# Reviewing a minibinder for the human BAZ1B bromodomain

The binder covers a surface of the human BAZ1B bromodomain made largely of loops. An exposed tryptophan lies near basic side chains, an acidic stretch follows it in the sequence, and small nonpolar residues and tyrosines form a hydrophobic patch. The structures and outcomes described here are all computed, and none has been measured.

Target sequence: RRQSLELQKCEEILHKIVKYRFSWPFREPVTRDEAEDYYDVITHPMDFQTVQNKCSCGSYRSVQEFLTDMKQVFTNAEVYNCRGSHVLSCMVKTEQCLVALLHKH

Starting binder, 94 residues: MKKQNKLLAKLFREFYKEIGKYPEYKEKIEKTGKLKVKFKGDEIKSLEISFSALDALEDIESKTKDEKLKKIIMKLLRIIYRMIQNGKIVPVPQ

This is the structural model for those sequences.
Amino acid sequence: RRQSLELQKCEEILHKIVKYRFSWPFREPVTRDEAEDYYDVITHPMDFQTVQNKCSCGSYRSVQEFLTDMKQVFTNAEVYNCRGSHVLSCMVKTEQCLVALLHKH
Amino acid sequence: MKKQNKLLAKLFREFYKEIGKYPEYKEKIEKTGKLKVKFKGDEIKSLEISFSALDALEDIESKTKDEKLKKIIMKLLRIIYRMIQNGKIVPVPQ
Repeated sequence: RRQSLELQKCEEILHKIVKYRFSWPFREPVTRDEAEDYYDVITHPMDFQTVQNKCSCGSYRSVQEFLTDMKQVFTNAEVYNCRGSHVLSCMVKTEQCLVALLHKH
Repeated sequence: MKKQNKLLAKLFREFYKEIGKYPEYKEKIEKTGKLKVKFKGDEIKSLEISFSALDALEDIESKTKDEKLKKIIMKLLRIIYRMIQNGKIVPVPQ
């Protein structure tokens, strides 16, 4: 029951992240039509729509599982994108937003 | 590459159709000076875009309440910035 309440807070945090100005690169899965090589480089694709779907379906057993997927979004961005790219700057800002929201909750 | 180009052409056609509803956004893009798209069938023949135009698109995406336009711009930005990273597009100066 306490984990269910904490997972509800995770979903609220996710809604705020999705609305954040700089989260746009991470809101939906990367498709092969967009980047044919993406799935050759990234073995564990993750995005905020997939995290939302997992929240809605009750797939997360703990807050840690949620946070692992959120971290995976940012790790994938670091792996795929060049240093100094605009997408990585968006990733840093979005991760900072997540950290701030987690401290508030 | 050819699938990415066809997707880009489709997204730009949807973009121009949707942005036409908003004279203020259309003016903002025009003031940045450079967003020129030439189509050839279902493909992009040429794309010229400035960093200022990219900034304007990102700003419109963040402010618009039109969820269809928001999604179109998000997908355009993802593809274009990936093309910039891969050296397929070099944005023109503003």

Helix 4 of the binder reaches from target W24 to target C82. Helix 3 meets target R21, W24, R27 and H86, while the N-terminus and helix 1 lie beside target D33, E34 and E36. Each mutant is built on and compared with the baseline, the best design so far. Its substitutions carry forward only if it ranks higher.

## 1. I79A

Binder I79, in helix 4, rests against target E34. When I79A is introduced into the baseline, predicted binding is essentially unchanged. Alanine makes no lasting target contact, and binder R82 shifts from target A35 and Y80 toward E34. The isoleucine contact appears dispensable.

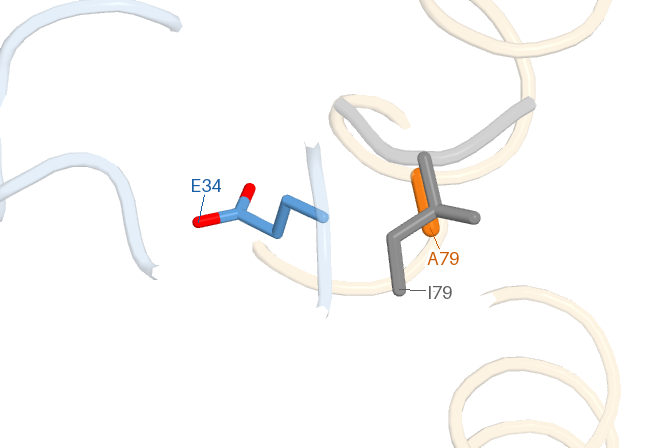
I79A beside target E34, with the old side chain in gray, the new one in orange and target residues in blue. Here and below, any dashes link polar atoms that lie close in one sampled model; the text goes by what most predictions agree on, which may be fewer bonds.

## 2. M1K

Binder M1, in the N-terminal loop, hydrogen-bonds through its backbone to target E36. With M1K, the binder likely ranks alongside the baseline. The lysine lies against target E36 and forms a salt bridge with it. An ion pair at a presumably mobile chain end may gain little over contact with water.

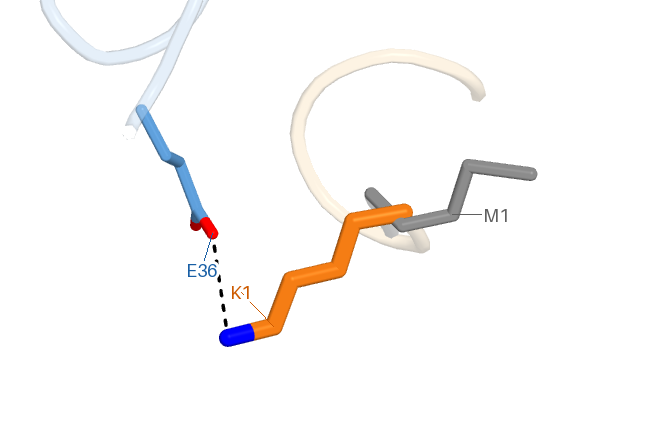
M1K beside target E36.

## 3. S62D/Q85N

Binder S62, in helix 3, hydrogen-bonds to target R21, and binder Q85, in helix 4, bonds to the backbone of target Y80 and C82. Under S62D/Q85N, the computed affinity does not move. The aspartate forms a salt bridge with target R21, while the shorter asparagine only grazes target N81 and S85. Both changes may be neutral, or they may offset each other.

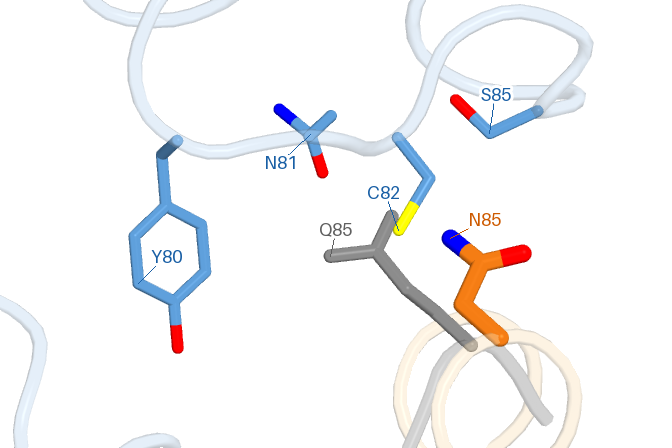
Q85N with target Y80, N81, C82 and S85.

## 4. L77N/Y81S

Binder L77 and Y81, both in helix 4, lie against target W24, and the tyrosine also meets target H86. All told, the L77N/Y81S mutant is expected to bind no differently. Asparagine still touches target W24, but serine hardly reaches the surface. New salt bridges from binder D55 and E58 to target R21 may compensate for the missing ring.

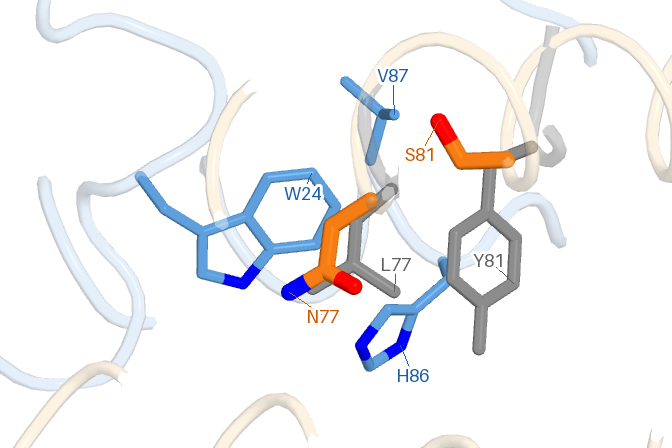
L77N/Y81S with target W24, H86 and V87.

## 5. E58M/M74H

Binder E58, in helix 3, hydrogen-bonds to target W24 and H86, while binder M74, in helix 4, sits against target W24 and E28. When E58M/M74H is introduced, predicted binding is greatly weakened, and the starting design remains the baseline.

The mutant cannot be placed reliably on the target, so its contacts are unknown. Methionine cannot reproduce the carboxylate's hydrogen bonds, and histidine puts a rigid, polar ring where a flexible, nonpolar chain was. Either change could disrupt the fit around target W24.

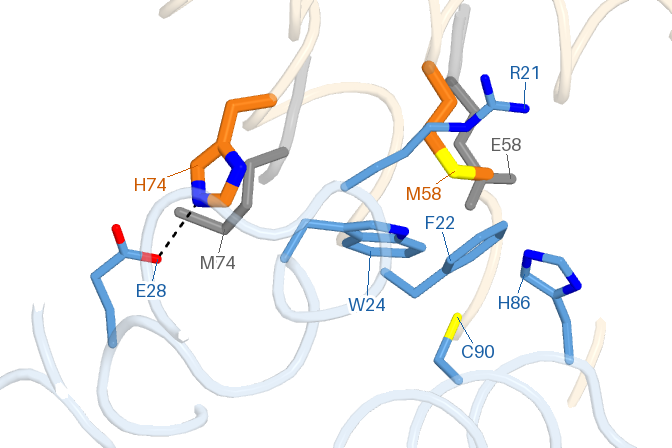
E58M/M74H with target R21, F22, W24, E28, H86 and C90.

## 6. M1S/K3S/R82F

Binder M1 bonds through its backbone to target E36, binder K3 in helix 1 brushes target D33 and E36, and binder R82 in helix 4 lies on target A35 and Y80. With M1S/K3S/R82F, the binder likely ranks above the baseline, and all three substitutions carry forward.

The phenylalanine contacts target V30 and E34 as well as A35 and Y80. Binder S1 rests on target E36, and binder S3 skims target D33. An aromatic ring plausibly suits this largely nonpolar patch better than a charged arginine, although its effect is not separated from that of the serines.

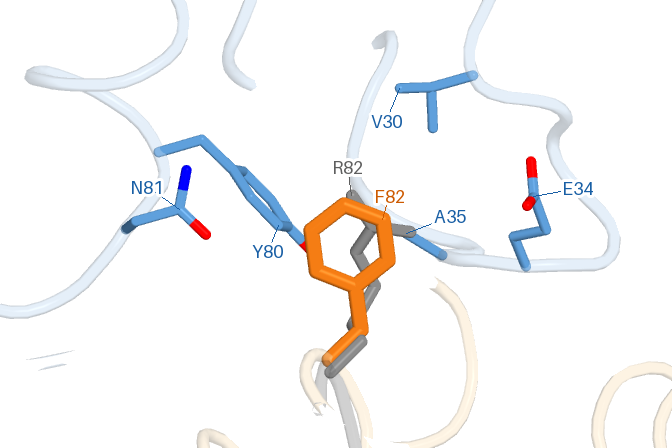
R82F with target V30, E34, A35, Y80 and N81.

## 7. F12M/Q85N

Binder F12, in helix 1, has no stable target contact. Binder Q85 touches target N81 and C82 and bonds to the backbone of target Y80 and C82. Under F12M/Q85N, the modelled affinity moves slightly upward, and this mutant becomes the baseline.

The methionine also stays off the target, while the asparagine keeps the glutamine's contacts apart from the bond to target Y80. These contacts do not explain the small gain.

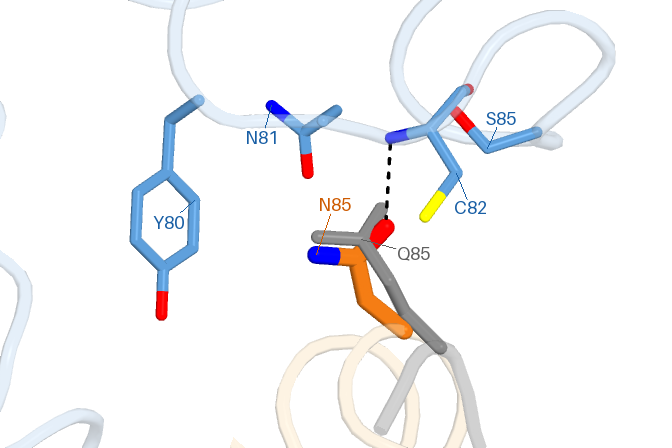
Q85N beside target Y80, N81, C82 and S85.

## 8. S3Y/Q4R/M74Y

In this baseline, binder S3 hydrogen-bonds to target E36, binder Q4 bonds to the backbone of target E34, and binder M74 contacts target W24, R27 and E28. All told, the S3Y/Q4R/M74Y mutant is predicted to bind more weakly, and it is set aside.

Binder Y3 only brushes target D33, and binder R4 retains the backbone bond. Binder Y74 keeps the methionine's partners and adds a bond to the backbone of target E28. However, binder L7 loses target D33 and E34, and binder E58 no longer packs against target H86. The larger side chains may unsettle neighbouring contacts, but none can be blamed individually.

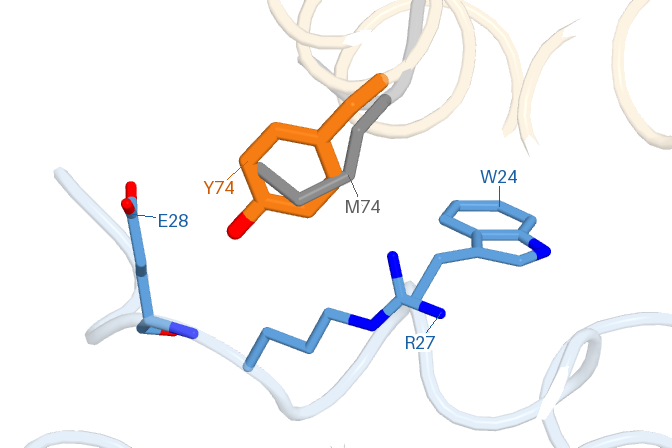
M74Y with target W24, R27 and E28.

## 9. E61L/R78I

Binder E61, in helix 3, pairs with target R27. Binder R78, in helix 4, lies on target W24 and P25, bonds to the backbone of target P25, E28 and P29, and forms a salt bridge with target E34. When E61L/R78I is introduced, computed binding is left essentially unchanged.

Leucine now touches target W24, and isoleucine contacts target W24, P25 and E34. Nonpolar packing, together with new salt bridges from binder K75 to target E28 and E34, may make up for the lost polar network.

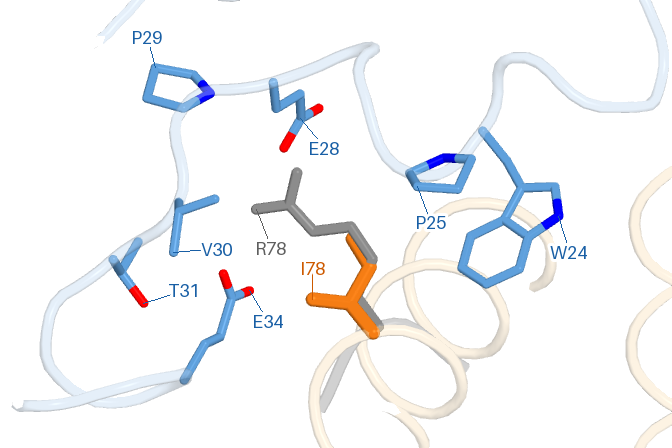
R78I with target W24, P25, E28, P29 and E34.

## 10. N85Q

Binder N85 touches target N81 and C82 and bonds to the latter's backbone. With N85Q, the binder likely ranks alongside the baseline, so asparagine stays. Glutamine restores the bond to the backbone of target Y80 without evident benefit. Either amide seems to serve, which argues against crediting the gain in mutant 7 to asparagine alone.

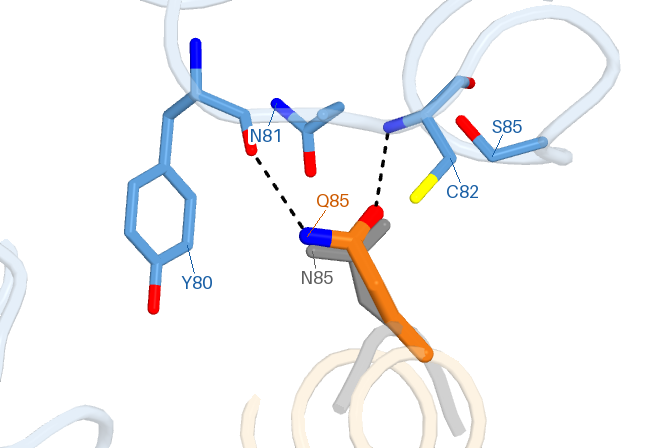
N85Q with target Y80, N81, C82 and S85.

## 11. D59Y/F82L

Binder D59, in helix 3, forms a salt bridge with target R21, and binder F82 covers target V30, E34, A35 and Y80. Under D59Y/F82L, the predicted affinity holds level. Tyrosine makes only glancing contact with target R21, while leucine covers the same patch except for target V30. This suggests that the patch accepts an aliphatic side chain as well as a ring, and that the salt bridge is not essential.

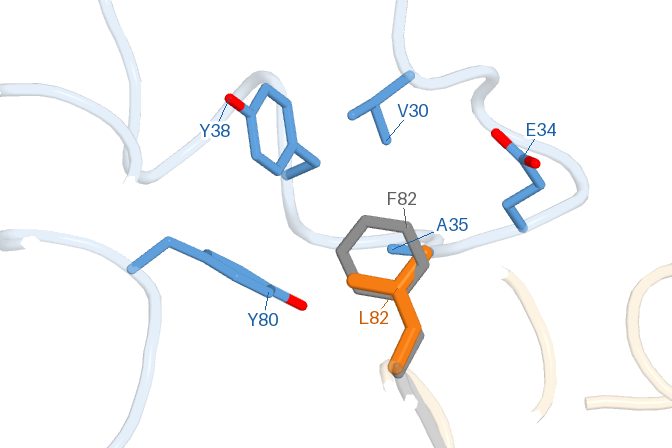
F82L with target V30, E34, A35, Y38 and Y80.

## 12. K71Y

Binder K71, in helix 4, forms a salt bridge with target E28. Overall, the K71Y mutant is expected to bind slightly more strongly, and it becomes the baseline.

The tyrosine both lies against target E28 and hydrogen-bonds to it. One helical turn away, binder K75 gains salt bridges to target E28 and E34. The modest benefit may come from adding contact surface while a neighbouring lysine takes over the charge pairing.

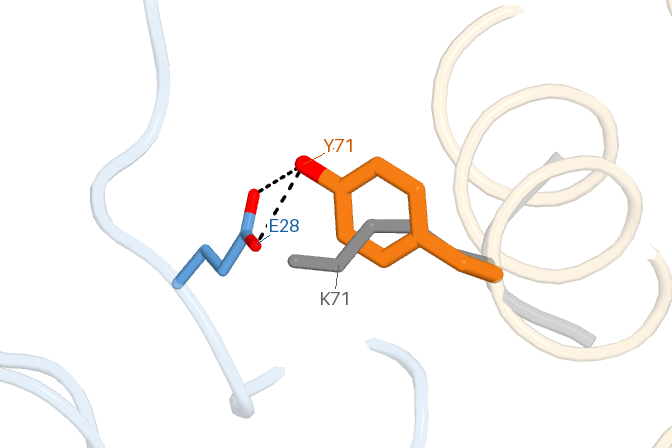
K71Y beside target E28.

## 13. K17E/Y71E/Y81F

Binder K17, in helix 1, makes no persistent target contact. Binder Y71 engages target E28, and binder Y81 rests on target W24, H86 and V87. When K17E/Y71E/Y81F is introduced, modelled binding stays about the same.

Binder E17 remains off the interface, and phenylalanine keeps the packing at binder position 81, so that hydroxyl appears unnecessary. Binder E71 brings a negative charge near target E28, and binder K75 loses its salt bridges. Added contacts from binder S3 and Q4 to the acidic stretch may offset these costs, or the costs may simply be small.

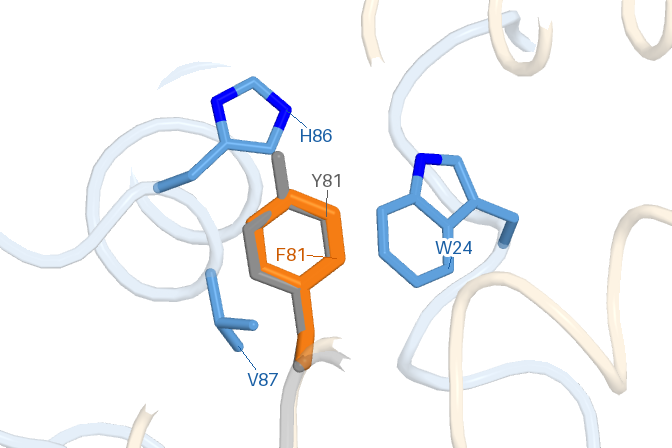
Y81F with target W24, H86 and V87.

## 14. S62D

Binder S62 touches and hydrogen-bonds to target R21. With S62D alone, the binder likely ranks level with the baseline. A salt bridge replaces the hydrogen bond, and the other contacts stay as they are. The attraction may be cancelled by the cost of stripping water from the charged groups.

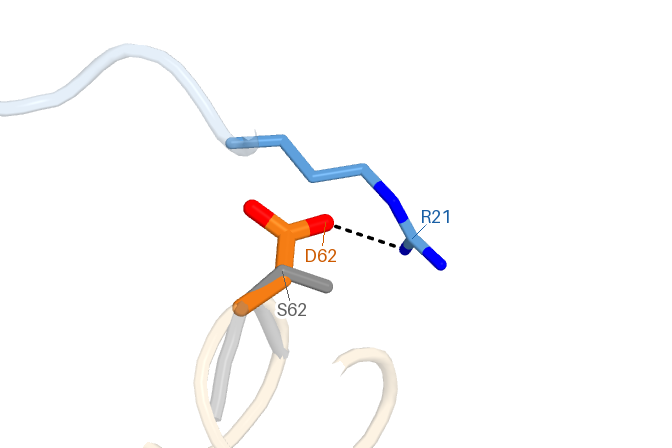
S62D beside target R21.

## 15. S3K

Binder S3 now hydrogen-bonds to target D33. Under S3K, the expected affinity does not shift. The restored lysine leans on target D33 without forming a salt bridge. This position seems indifferent to the choice, making K3S a less likely source of the gain in mutant 6.

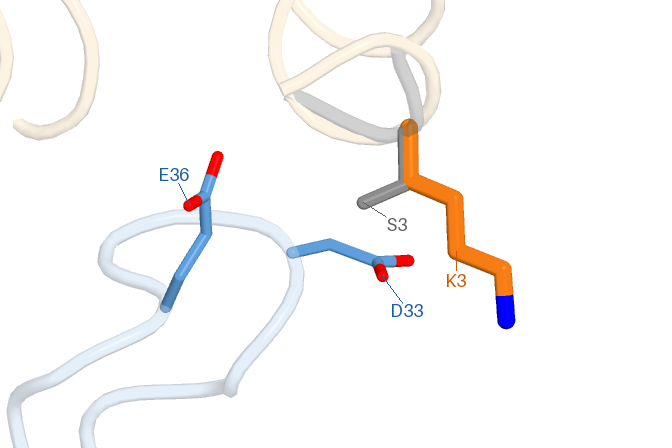
S3K with target D33 and E36.

## 16. L7N/N85H

Binder L7, in helix 1, contacts target D33 and E34. Binder N85 touches target N81 and C82 and, in this baseline, bonds to the backbone of target Y80 and C82. All told, the L7N/N85H mutant is predicted to bind no differently.

Binder N7 retains only target D33, and the histidine rests on target Y80 while bonding to its backbone. Both ends of the interface appear adaptable, perhaps helped by a new salt bridge from binder E58 to target R21.

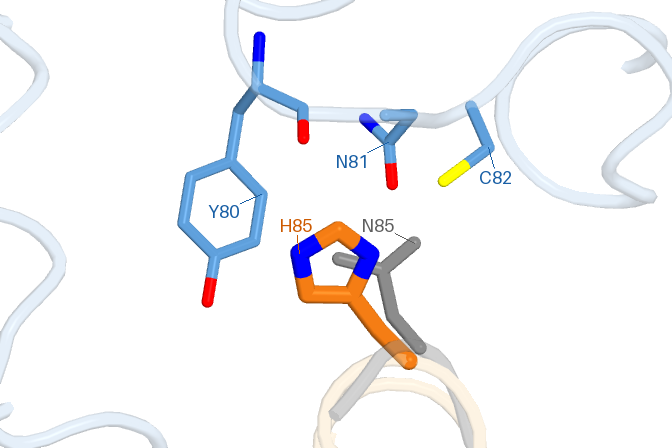
N85H with target Y80, N81 and C82.

## 17. S3K/S62D/Y71K

Binder S3, S62 and Y71 hydrogen-bond to target D33, R21 and E28, respectively. When S3K/S62D/Y71K is introduced, predicted binding is essentially unchanged, and the baseline stands.

Binder K3 scarcely reaches target D33 and E36. Binder D62 and K71 form salt bridges with target R21 and E28, while binder K75 loses its own. The tyrosine's advantage is apparently small enough to be masked by accompanying changes.

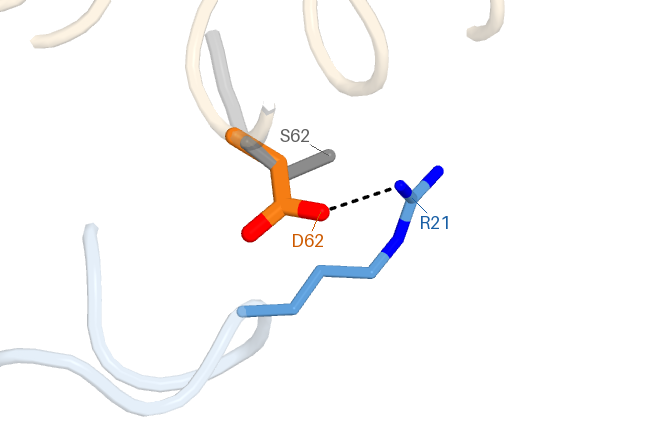
S62D with target R21.

## The resulting design

The best design overall is mutant 12, which carries M1S/K3S/F12M/K71Y/R82F/Q85N. It is predicted to bind far better than the starting design, and its interface is modelled with confidence.

Final sequence: SKSQNKLLAKLMREFYKEIGKYPEYKEKIEKTGKLKVKFKGDEIKSLEISFSALDALEDIESKTKDEKLKYIIMKLLRIIYFMINNGKIVPVPQ

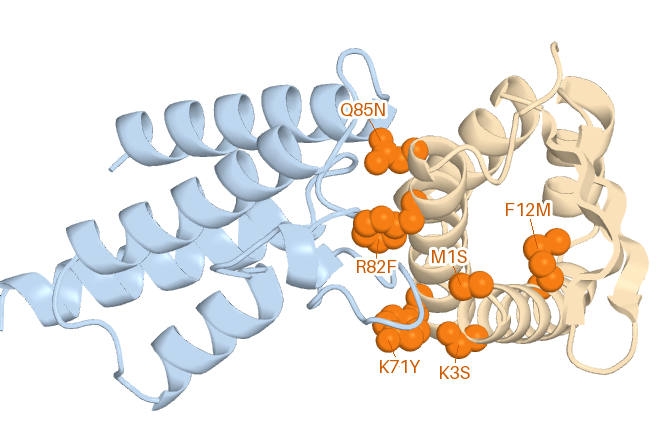
The final complex, with the target in pale blue, the binder in pale orange and side chains that differ from the start as orange spheres.

## What this target wants from a binder

The predictions favor a binder that surrounds target W24 and covers the patch formed by target V30, A35, Y38 and Y80. Around the tryptophan, binder E58 accepts hydrogen bonds and binder M74 supplies flexible nonpolar packing. Binder L77, R78 and Y81 complete this region but tolerate the replacements tried. On the patch, a sizeable hydrophobic residue at binder position 82, phenylalanine or leucine, appears preferable to arginine, though that inference rests on combined substitutions.

Tyrosine at binder position 71 is slightly favored against target E28, with binder K75 nearby to pair with the acidic residues. At binder position 85, asparagine, glutamine or histidine can each donate a hydrogen bond to the target backbone. New salt bridges from binder positions 1 and 62 bring no predicted gain.

The predictions chiefly argue against replacing binder E58 and M74 together, as in E58M/M74H, and against adding bulk at binder positions 3, 4 and 74 at once. Both unfavorable mutants replace M74, so keeping it is the cautious choice, even though neither isolates its role.